Substitutions in an antibody Fv against a HicB-like antitoxin

The target was a HicB-like antitoxin domain-containing protein from Bacillota, possibly a single domain of the full protein. The binder was an antibody Fv, numbered sequentially along each of its chains, VH and VL.

Target sequence: MKDLEYYLQLRYAVRLCPLEDEEGGGWLAEVPLLPGCMADGEIPEDAVANLEDAKRAWIKTALELGLATAHINLT

Starting Fv: VH: EVQLQQSGAELVKPGASVKLSCTSSGFPLYFDEIQWVKQRPEEGLEWIGRIRVLSKTTKYDPKFQGKATITVDTSSNTAYLQLNSLTSEDTALYYCTRLDLMTEELKLYWGQGTLVTVSA VL: DIQMTQSPASLSASVGETVTITCRASGNINGEVSWFQQKQGKSPQLLVYSASNLADGVPSRFSGSGSGTQYSLKINSLQPEDFGTYYCQHNGKNLYTFGGGTKLEIK

The two are predicted to dock like this:
């Protein structure tokens, strides 16, 4: 069975979007292949750093729950 | 079944702070967003802000910047809303909601609300 | 912030009538709209998401429509349980905004 370390080494695509002032400003980062895996930050670097924490938690939780991870294998 | 249980009513004096809780049961908080909503007596709904559980990042409506602080404790499946420097304008019913971020179908759960009364 | 202007603020109607409630956004929101019903003394309940999708368990007499800046909730053949207050909400990427609400009363 593949473990957390295996999935953390995979190169998931990341989407960065600037947020308009009407949306509170800053940046939204997400991993499209991991539903709900997203984070935001004031600058892009912060959003990406927060996303790495979210990705680790996402994958750890998904493995603990036995969720299907077939769409994770794009790299 | 997911349920949200909010803490009991609060009667507080102007200038004080209060911390409301919202405990989720049925399914642990993992891939969720917790939002807080204010409703003054005989008035409409106002969105306060939200916390994304995985990243613990928050966003607030500008009206509530400095007024509200949202936190979450995943070990207890409980989110919190702290309100500072209370005035009579803060007298309201406060709801928490839980939004499941994993699904394309919108799954949104509401707590029962907590009444905060600010009175001299 | 996107502002949501909801109209009318109140509406009286009889059982069996058809009513329409509207929301106008201050900018294009691309269908990022939800509609909620709140009955007296109860928490709000989701009726419609993404402008036109009915939430689970919502009767088909409810429908949502619209695009750009203008959105509507239509209730066909009103039933006694439909009286209450209705809210639209813009569901932005990071910020949400409620409309002012529409109180639907029995005539």
């Amino acid at each position: 069975m593949k473990d957390l370390e295996y999935y953390l080494q995979l190169r998931y695509a990341v989407r960065l979007c600037p947020l308009e002032d009407e949306e509170g400003g800053g940046w939204l980062a997400e991993v499209p292949l991991l539903p709900g895996c997203m984070a935001d930050g004031e600058i892009p670097e912060d959003a990406v750093a927060n996303l790495e924490d979210a990705k680790r938690a996402w994958i750890k939780t998904a493995l603990e729950l036995g969720l299907a991870t077939a769409h994770i294998n794009l790299t | 079944e997911v349920q949200l249980q909010q803490s009991g009513a609060e009667l507080v004096k102007p200038g004080a702070s209060v911390k409301l809780s919202c405990t989720s049961s049925g399914f642990p908080l993992y891939f969720d967003e917790i939002q807080w909503v204010k409703q003054r007596p005989e008035e409409g709904l106002e969105w306060i802000g939200r916390i994304r559980v995985l990243s613990k990042t928050t966003k607030y409506d500008p009206k509530f910047q400095g007024k509200a602080t949202i936190t979450v404790d995943t070990s207890s499946n409980t989110a919190y809303l702290q309100l500072n420097s209370l005035t009579s304008e803060d007298t309201a019913l406060y709801y928490c909601t839980r939004l499941d971020l994993m699904t394309e179908e919108l799954k949104l759960y509401w707590g029962q609300g907590t009444l905060v009364t600010v009175s001299a | 912030d996107i502002q949501m202007t909801q109209s009318p603020a109140s509406l009286s109607a009889s059982v069996g009538e058809t009513v329409t409630i509207t929301c106008r956004a201050s900018g294009n929101i691309n269908g990022e709209v939800s509609w909620f019903q709140q009955k007296q003394g109860k928490s709000p309940q989701l009726l419609v998401y993404s402008a036109s999708n009915l939430a689970d368990g919502v009767p088909s007499r409810f429908s949502g429509s619209g695009s750009g800046t203008q959105y509507s909730l239509k209730i066909n053949s009103l039933q006694p349980e439909d009286f209450g207050t209705y809210y639209c909400q813009h569901n932005g990427k990071n910020l949400y905004t409620f409309g002012g609400g529409t109180k639907l009363e029995i005539k």

The target's site included an acidic stretch, D21 to E23, followed by glycines; a strand from M38 to G41, with E42 just beyond; and a helical face carrying A54, A57, W58, T61 and L65. All structures and binding effects here were computed, and none was measured. Each candidate was made from and compared with the parent sequence, the best design up to that point. Below, binder residues are marked VH or VL, and unmarked residues belong to the target.

For VH L101D, in CDR-H3, the predicted outcome was a loss of affinity. The leucine had rested against G36, whereas the aspartate variant could not be placed on the target with confidence. A charge may have been unwelcome at this close contact, but the new geometry was unknown. The parent sequence stayed.

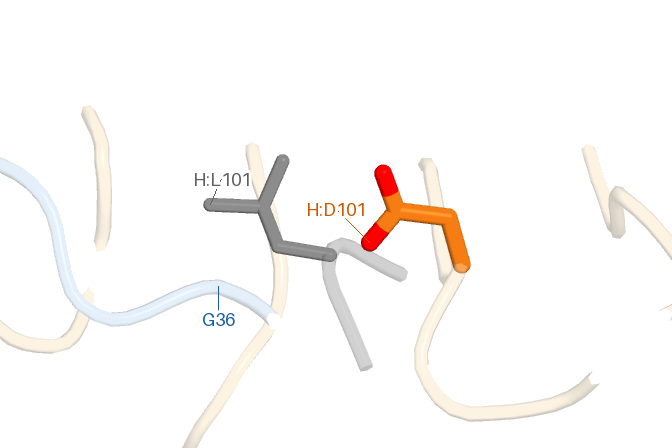
VH L101D beside target G36, with the old side chain in gray, the new one in orange and target residues in blue. Here and below, any dashes link polar atoms that lie close in one sampled model; only those that persist from model to model count as bonds in the text.

VL E32K with VL N94R was a predicted improvement and became the parent sequence. In CDR-L1, the glutamate had sat near the like-charged E23, and the lysine packed against it instead. In CDR-L3, the arginine kept the asparagine's contacts with L19 and E23, while adding salt bridges to D40 and E42 and a hydrogen bond to the G25 backbone. VH K59 switched its salt bridge from D40 to E42, and VH R52 gained one with D40. Both substitutions plausibly suited this acidic surface, though their contributions were not separated.

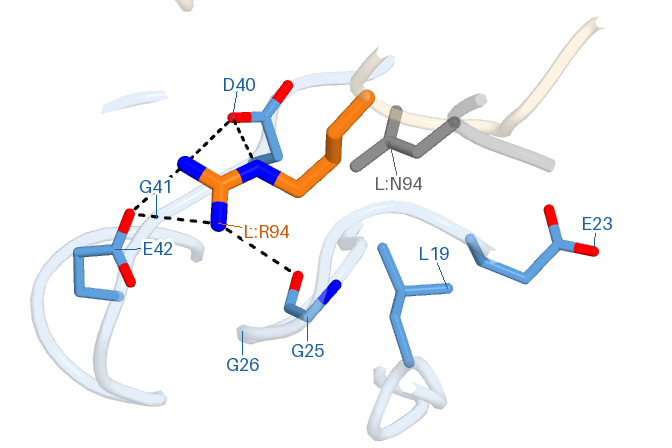
VL N94R among target L19, E23, G25, G26, D40, G41 and E42.

The interaction made by VL H90Y, in CDR-L3, was predicted to keep about the strength of the parent sequence. The histidine had packed on E22 and hydrogen-bonded to its backbone. The tyrosine only grazed E22 and E23, and VL R94 lost its backbone bond to E23. These losses did not explain the neutral result, and the substitution was not kept.

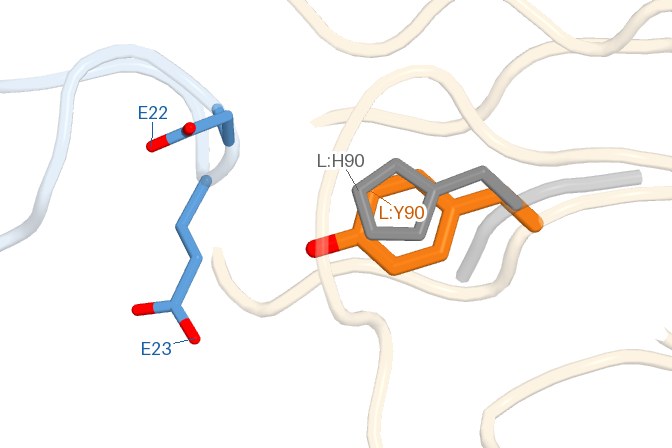
VL H90Y near target E22 and E23.

Introducing VL H90N was expected to lower binding, and it was dropped. The histidine's contacts with E22 gave way to a model with no reliable placement. Since tyrosine had been tolerated, a ring may have mattered here more than the hydrogen bond.

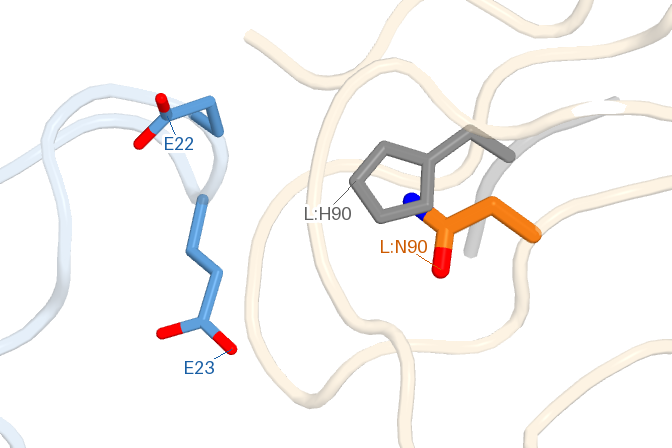
VL H90N shown with target E22 and E23.

VH Y30N, in CDR-H1, made the modelled binder stickier toward the target. The tyrosine had lain against T61 and L65. The asparagine gave up L65 but stayed against T61 and hydrogen-bonded to it, suggesting that a short polar partner for the threonine was worth more than a broad ring. This candidate became the parent sequence.

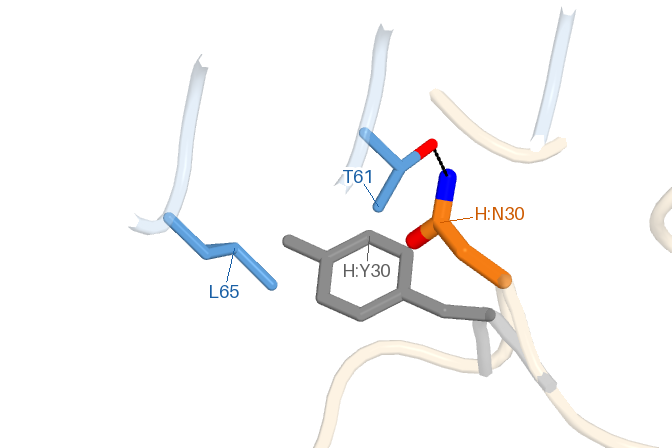
VH Y30N beside target T61 and L65.

VH N30F with VH I34M weakened predicted binding, and neither was kept. The phenylalanine restored packing on L65 but could not hydrogen-bond to T61, and VL K93 lost its backbone bond to E23. VH residue 34 made no steady contact before or after. The result fitted a preference for asparagine at VH 30, although the methionine could have acted indirectly.

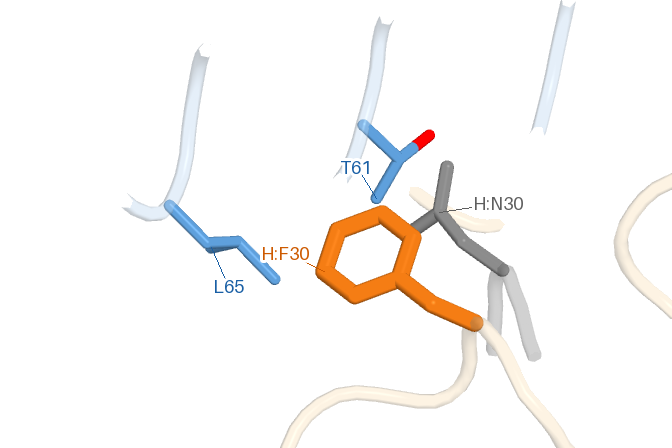
VH N30F beside target T61 and L65.

For VH L54H with VH T57M, both in CDR-H2, the predicted outcome was a large loss of affinity. The leucine had covered A54, A57 and W58, while the more polar histidine met the alanines but missed W58. The threonine had packed on N50, which the methionine only brushed. Neighbouring contacts also rearranged, with VH F31 leaving T61. Poorer cover of the nonpolar helix face was a plausible cause, but either substitution could have been responsible. Both were discarded.

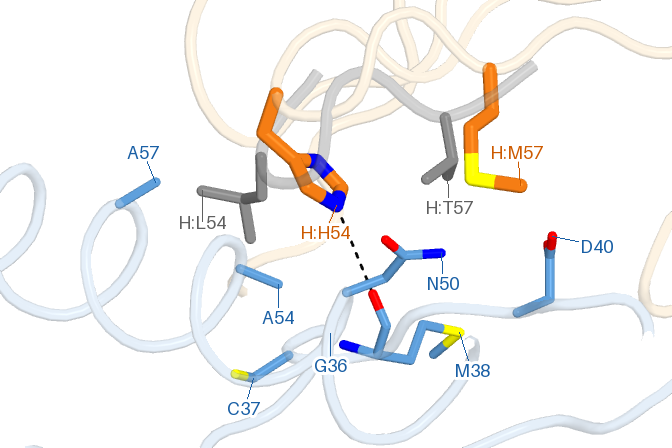
VH L54H and VH T57M with target G36, C37, M38, D40, N50, A54 and A57.

VL N28A, in CDR-L1, amounted to a neutral change in the prediction. Asparagine and alanine alike made only glancing contact with E22, so there was probably little to gain or lose at this edge of the interface. The parent sequence stayed.

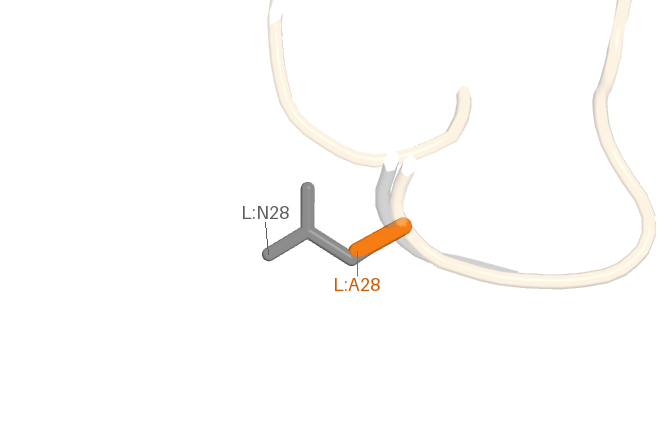
VL N28A, with no target residue close enough to be drawn.

The computed interaction of VL G92F, in CDR-L3, lost strength against the parent sequence. The glycine had scarcely reached E23, and the phenylalanine packed against it. Elsewhere, however, VH N30 lost its hydrogen bond to T61, VH L54 left A54, and VH T57 left N50. The added bulk may have disturbed the seating of VH, so that a local gain cost contacts across the site. It was not kept.

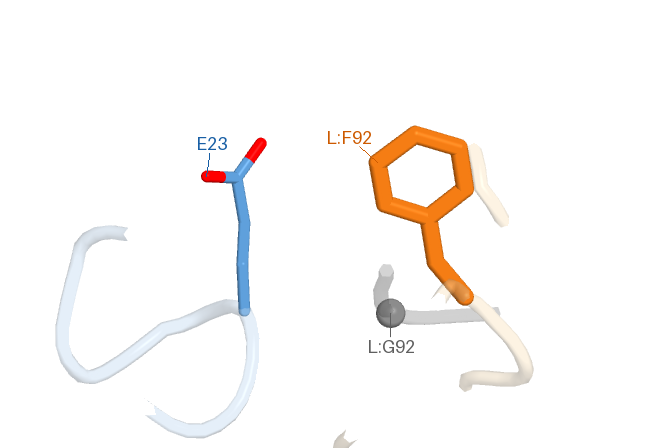
VL G92F beside target E23.

Introducing VL K93D, also in CDR-L3, was predicted to lower binding. The lysine had packed on L19 and E23, with a backbone hydrogen bond to E23. The aspartate kept only the L19 packing and placed a negative charge near E23. Repulsion probably outweighed a new backbone bond between VH L101 and G36, and the candidate was dropped.

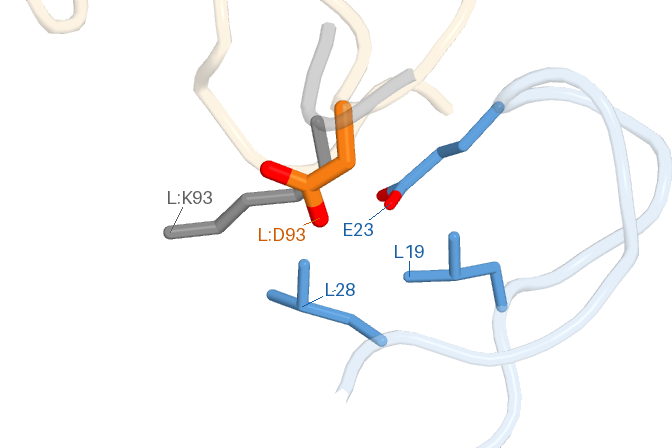
VL K93D with target L19, E23 and L28.

VH R52V with VH K59H left the modelled binder less sticky. The arginine and lysine had formed salt bridges with D40 and E42, respectively. The valine packed on G36 and M38, while the histidine merely skimmed L28 and M38. The binder shifted on the target, breaking the VH R50 salt bridge to D40 and the VH N30 contacts with T61. Removing both charges together may have loosened its hold on the acidic patch. Neither substitution was kept.

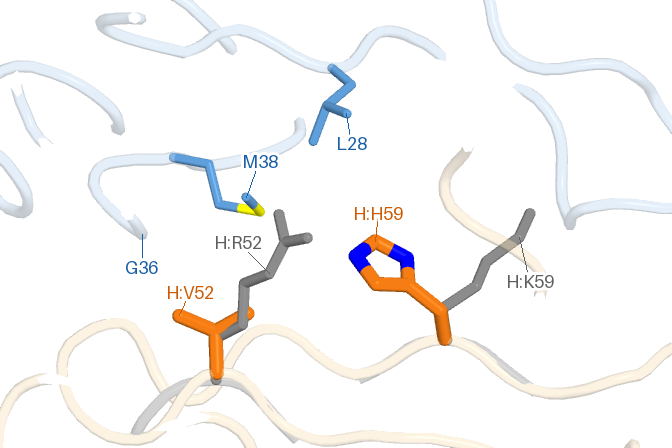
VH R52V and VH K59H with target L28, G36 and M38, the old binder laid onto the new pose.

VH F31V with VL H90S greatly weakened predicted binding. The CDR-H1 phenylalanine had spanned W58, T61 and L67, but the smaller valine reached only G36 and W58. The histidine, by now only lightly touching E22, became a serine with no steady contact, and VH N30 lost its bond to T61. Losing either ring could have hurt, and the parent sequence stayed.

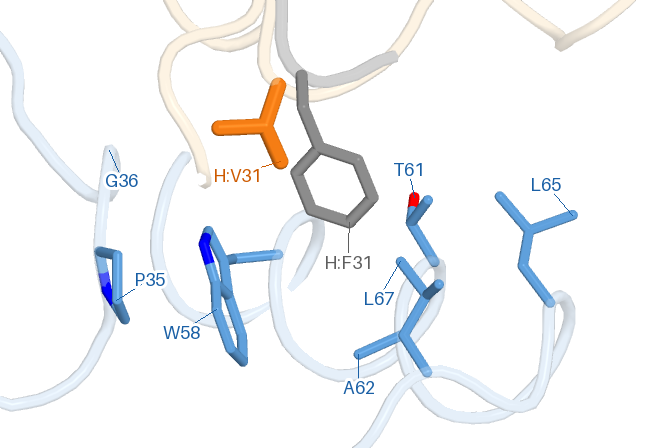
VH F31V with target P35, G36, W58, T61, A62, L65 and L67.

For VL K93S, the predicted outcome was essentially no change in affinity. The serine preserved the lysine's packing on L19 and E23 and its backbone bond, and added another hydrogen bond to E23. This suggested that the position did not need a positive charge, even though a negative one had fared poorly. The substitution was not carried forward.

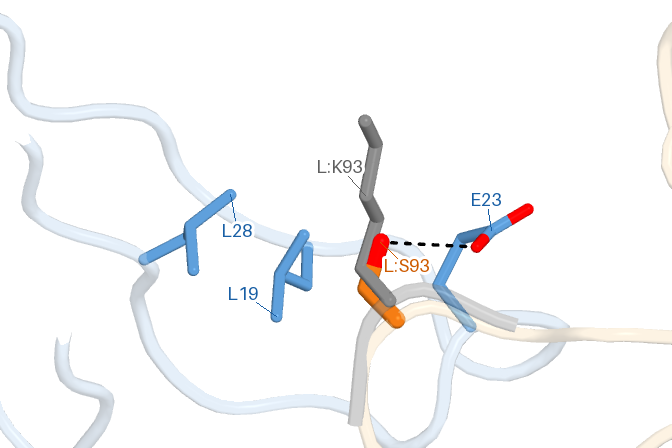
VL K93S with target L19, E23 and L28.

VL K93I with VL L95I was a computed improvement and became the parent sequence. At VL 93, isoleucine gave up the backbone bond to E23 but extended the packing from L19 and E23 to L28. At VL 95, it rested on G24 as leucine had. VL H90 also settled against E22, and VL R94 gained a bond to the G24 backbone. Better nonpolar packing or a subtly reshaped loop could have helped, but neither substitution was tested alone.

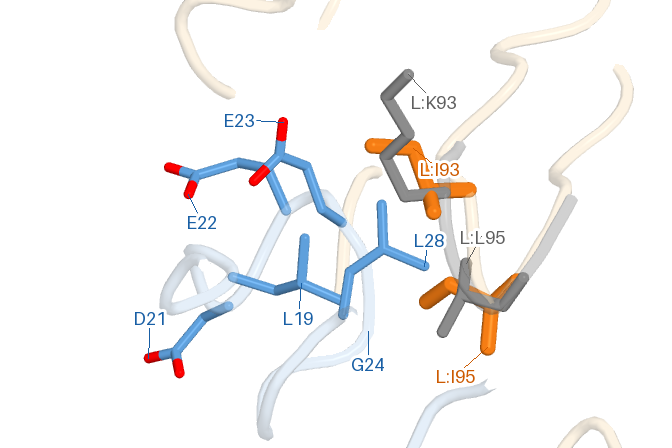
VL K93I and VL L95I with target L19, D21, E22, E23, G24 and L28.

The interaction made by VL G92Y with VL R94S was predicted to fall far below that of the parent sequence. The tyrosine, like the glycine, hardly touched E23. The serine retained a hydrogen bond to the E23 backbone but lost the arginine's salt bridges to D40 and E42 and its contacts with L19, G24 and G25. VH K59 also lost E42. The missing arginine was a likely cause, though a ring at VL 92 had already fared poorly on its own. Both were discarded.

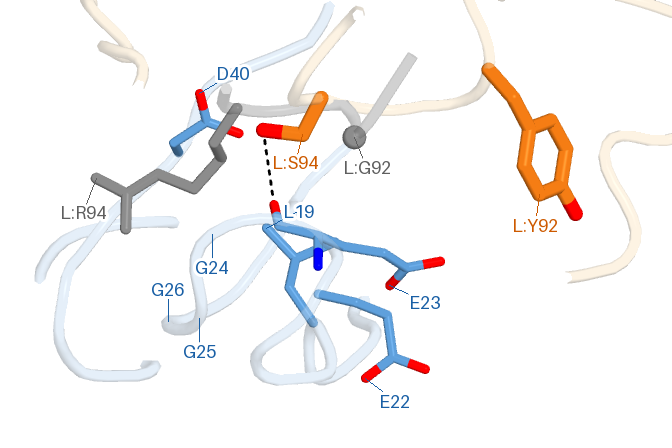
VL R94S and VL G92Y with target L19, E22, E23, G24, G25, G26 and D40.

Introducing VH R52L was predicted to raise binding, and it was kept. The arginine had packed on M38 and formed a salt bridge with D40, while the leucine lay against M38 and A39. VH S55 gained contact with A39 and VH K59 bonded to the G24 backbone, although VL I93 left L28. With VH R50 and VL R94 still pairing with D40, the charge was probably dispensable. Unlike the earlier valine candidate, this one also retained VH K59.

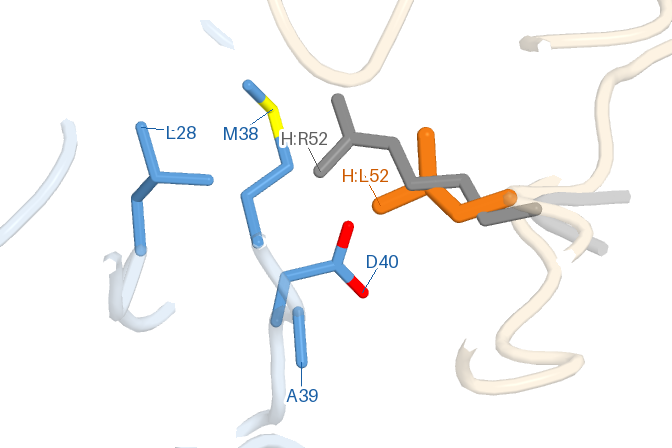
VH R52L with target L28, M38, A39 and D40.

That candidate was the best overall, with a confidently modelled interface and predicted binding far better than the start. It carried VH Y30N and R52L, and VL E32K, K93I, N94R and L95I.

Final Fv: VH: EVQLQQSGAELVKPGASVKLSCTSSGFPLNFDEIQWVKQRPEEGLEWIGRILVLSKTTKYDPKFQGKATITVDTSSNTAYLQLNSLTSEDTALYYCTRLDLMTEELKLYWGQGTLVTVSA VL: DIQMTQSPASLSASVGETVTITCRASGNINGKVSWFQQKQGKSPQLLVYSASNLADGVPSRFSGSGSGTQYSLKINSLQPEDFGTYYCQHNGIRIYTFGGGTKLEIK

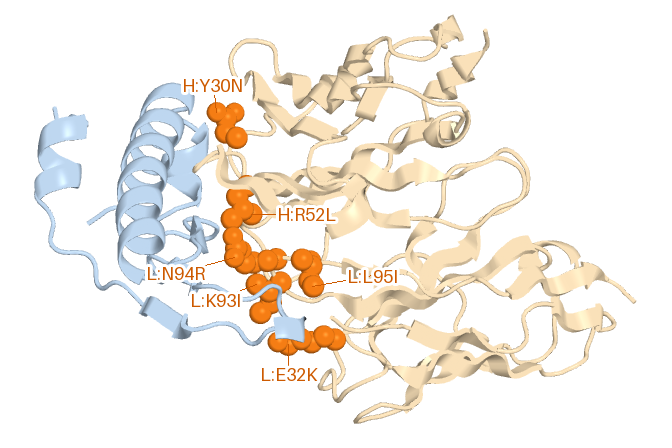
The whole final complex, with the target in pale blue, the binder in pale orange and side chains that differ from the start as orange spheres.

The predictions favored positive side chains facing the target's acids: VL K32 at E23, VH R50 at D40, VH K59 at E42, and VL R94 bridging D40 and E42. They favored nonpolar side chains between and beside those charges: VH L52 on M38 and A39, VH L54 and VH F31 around W58, VH L101 by G36 and M38, and VL I93 and VL I95 along L19, E23 and G24. At T61 they preferred a small hydrogen-bonding partner, VH N30. Several of these preferences rested on paired substitutions, and VH R50 was never varied. The predictions argued against aspartate at VH 101 or VL 93, bulky rings at VL 92, small polar replacements for VL H90, and changes that stripped packing from the helix or left E42 without a partner.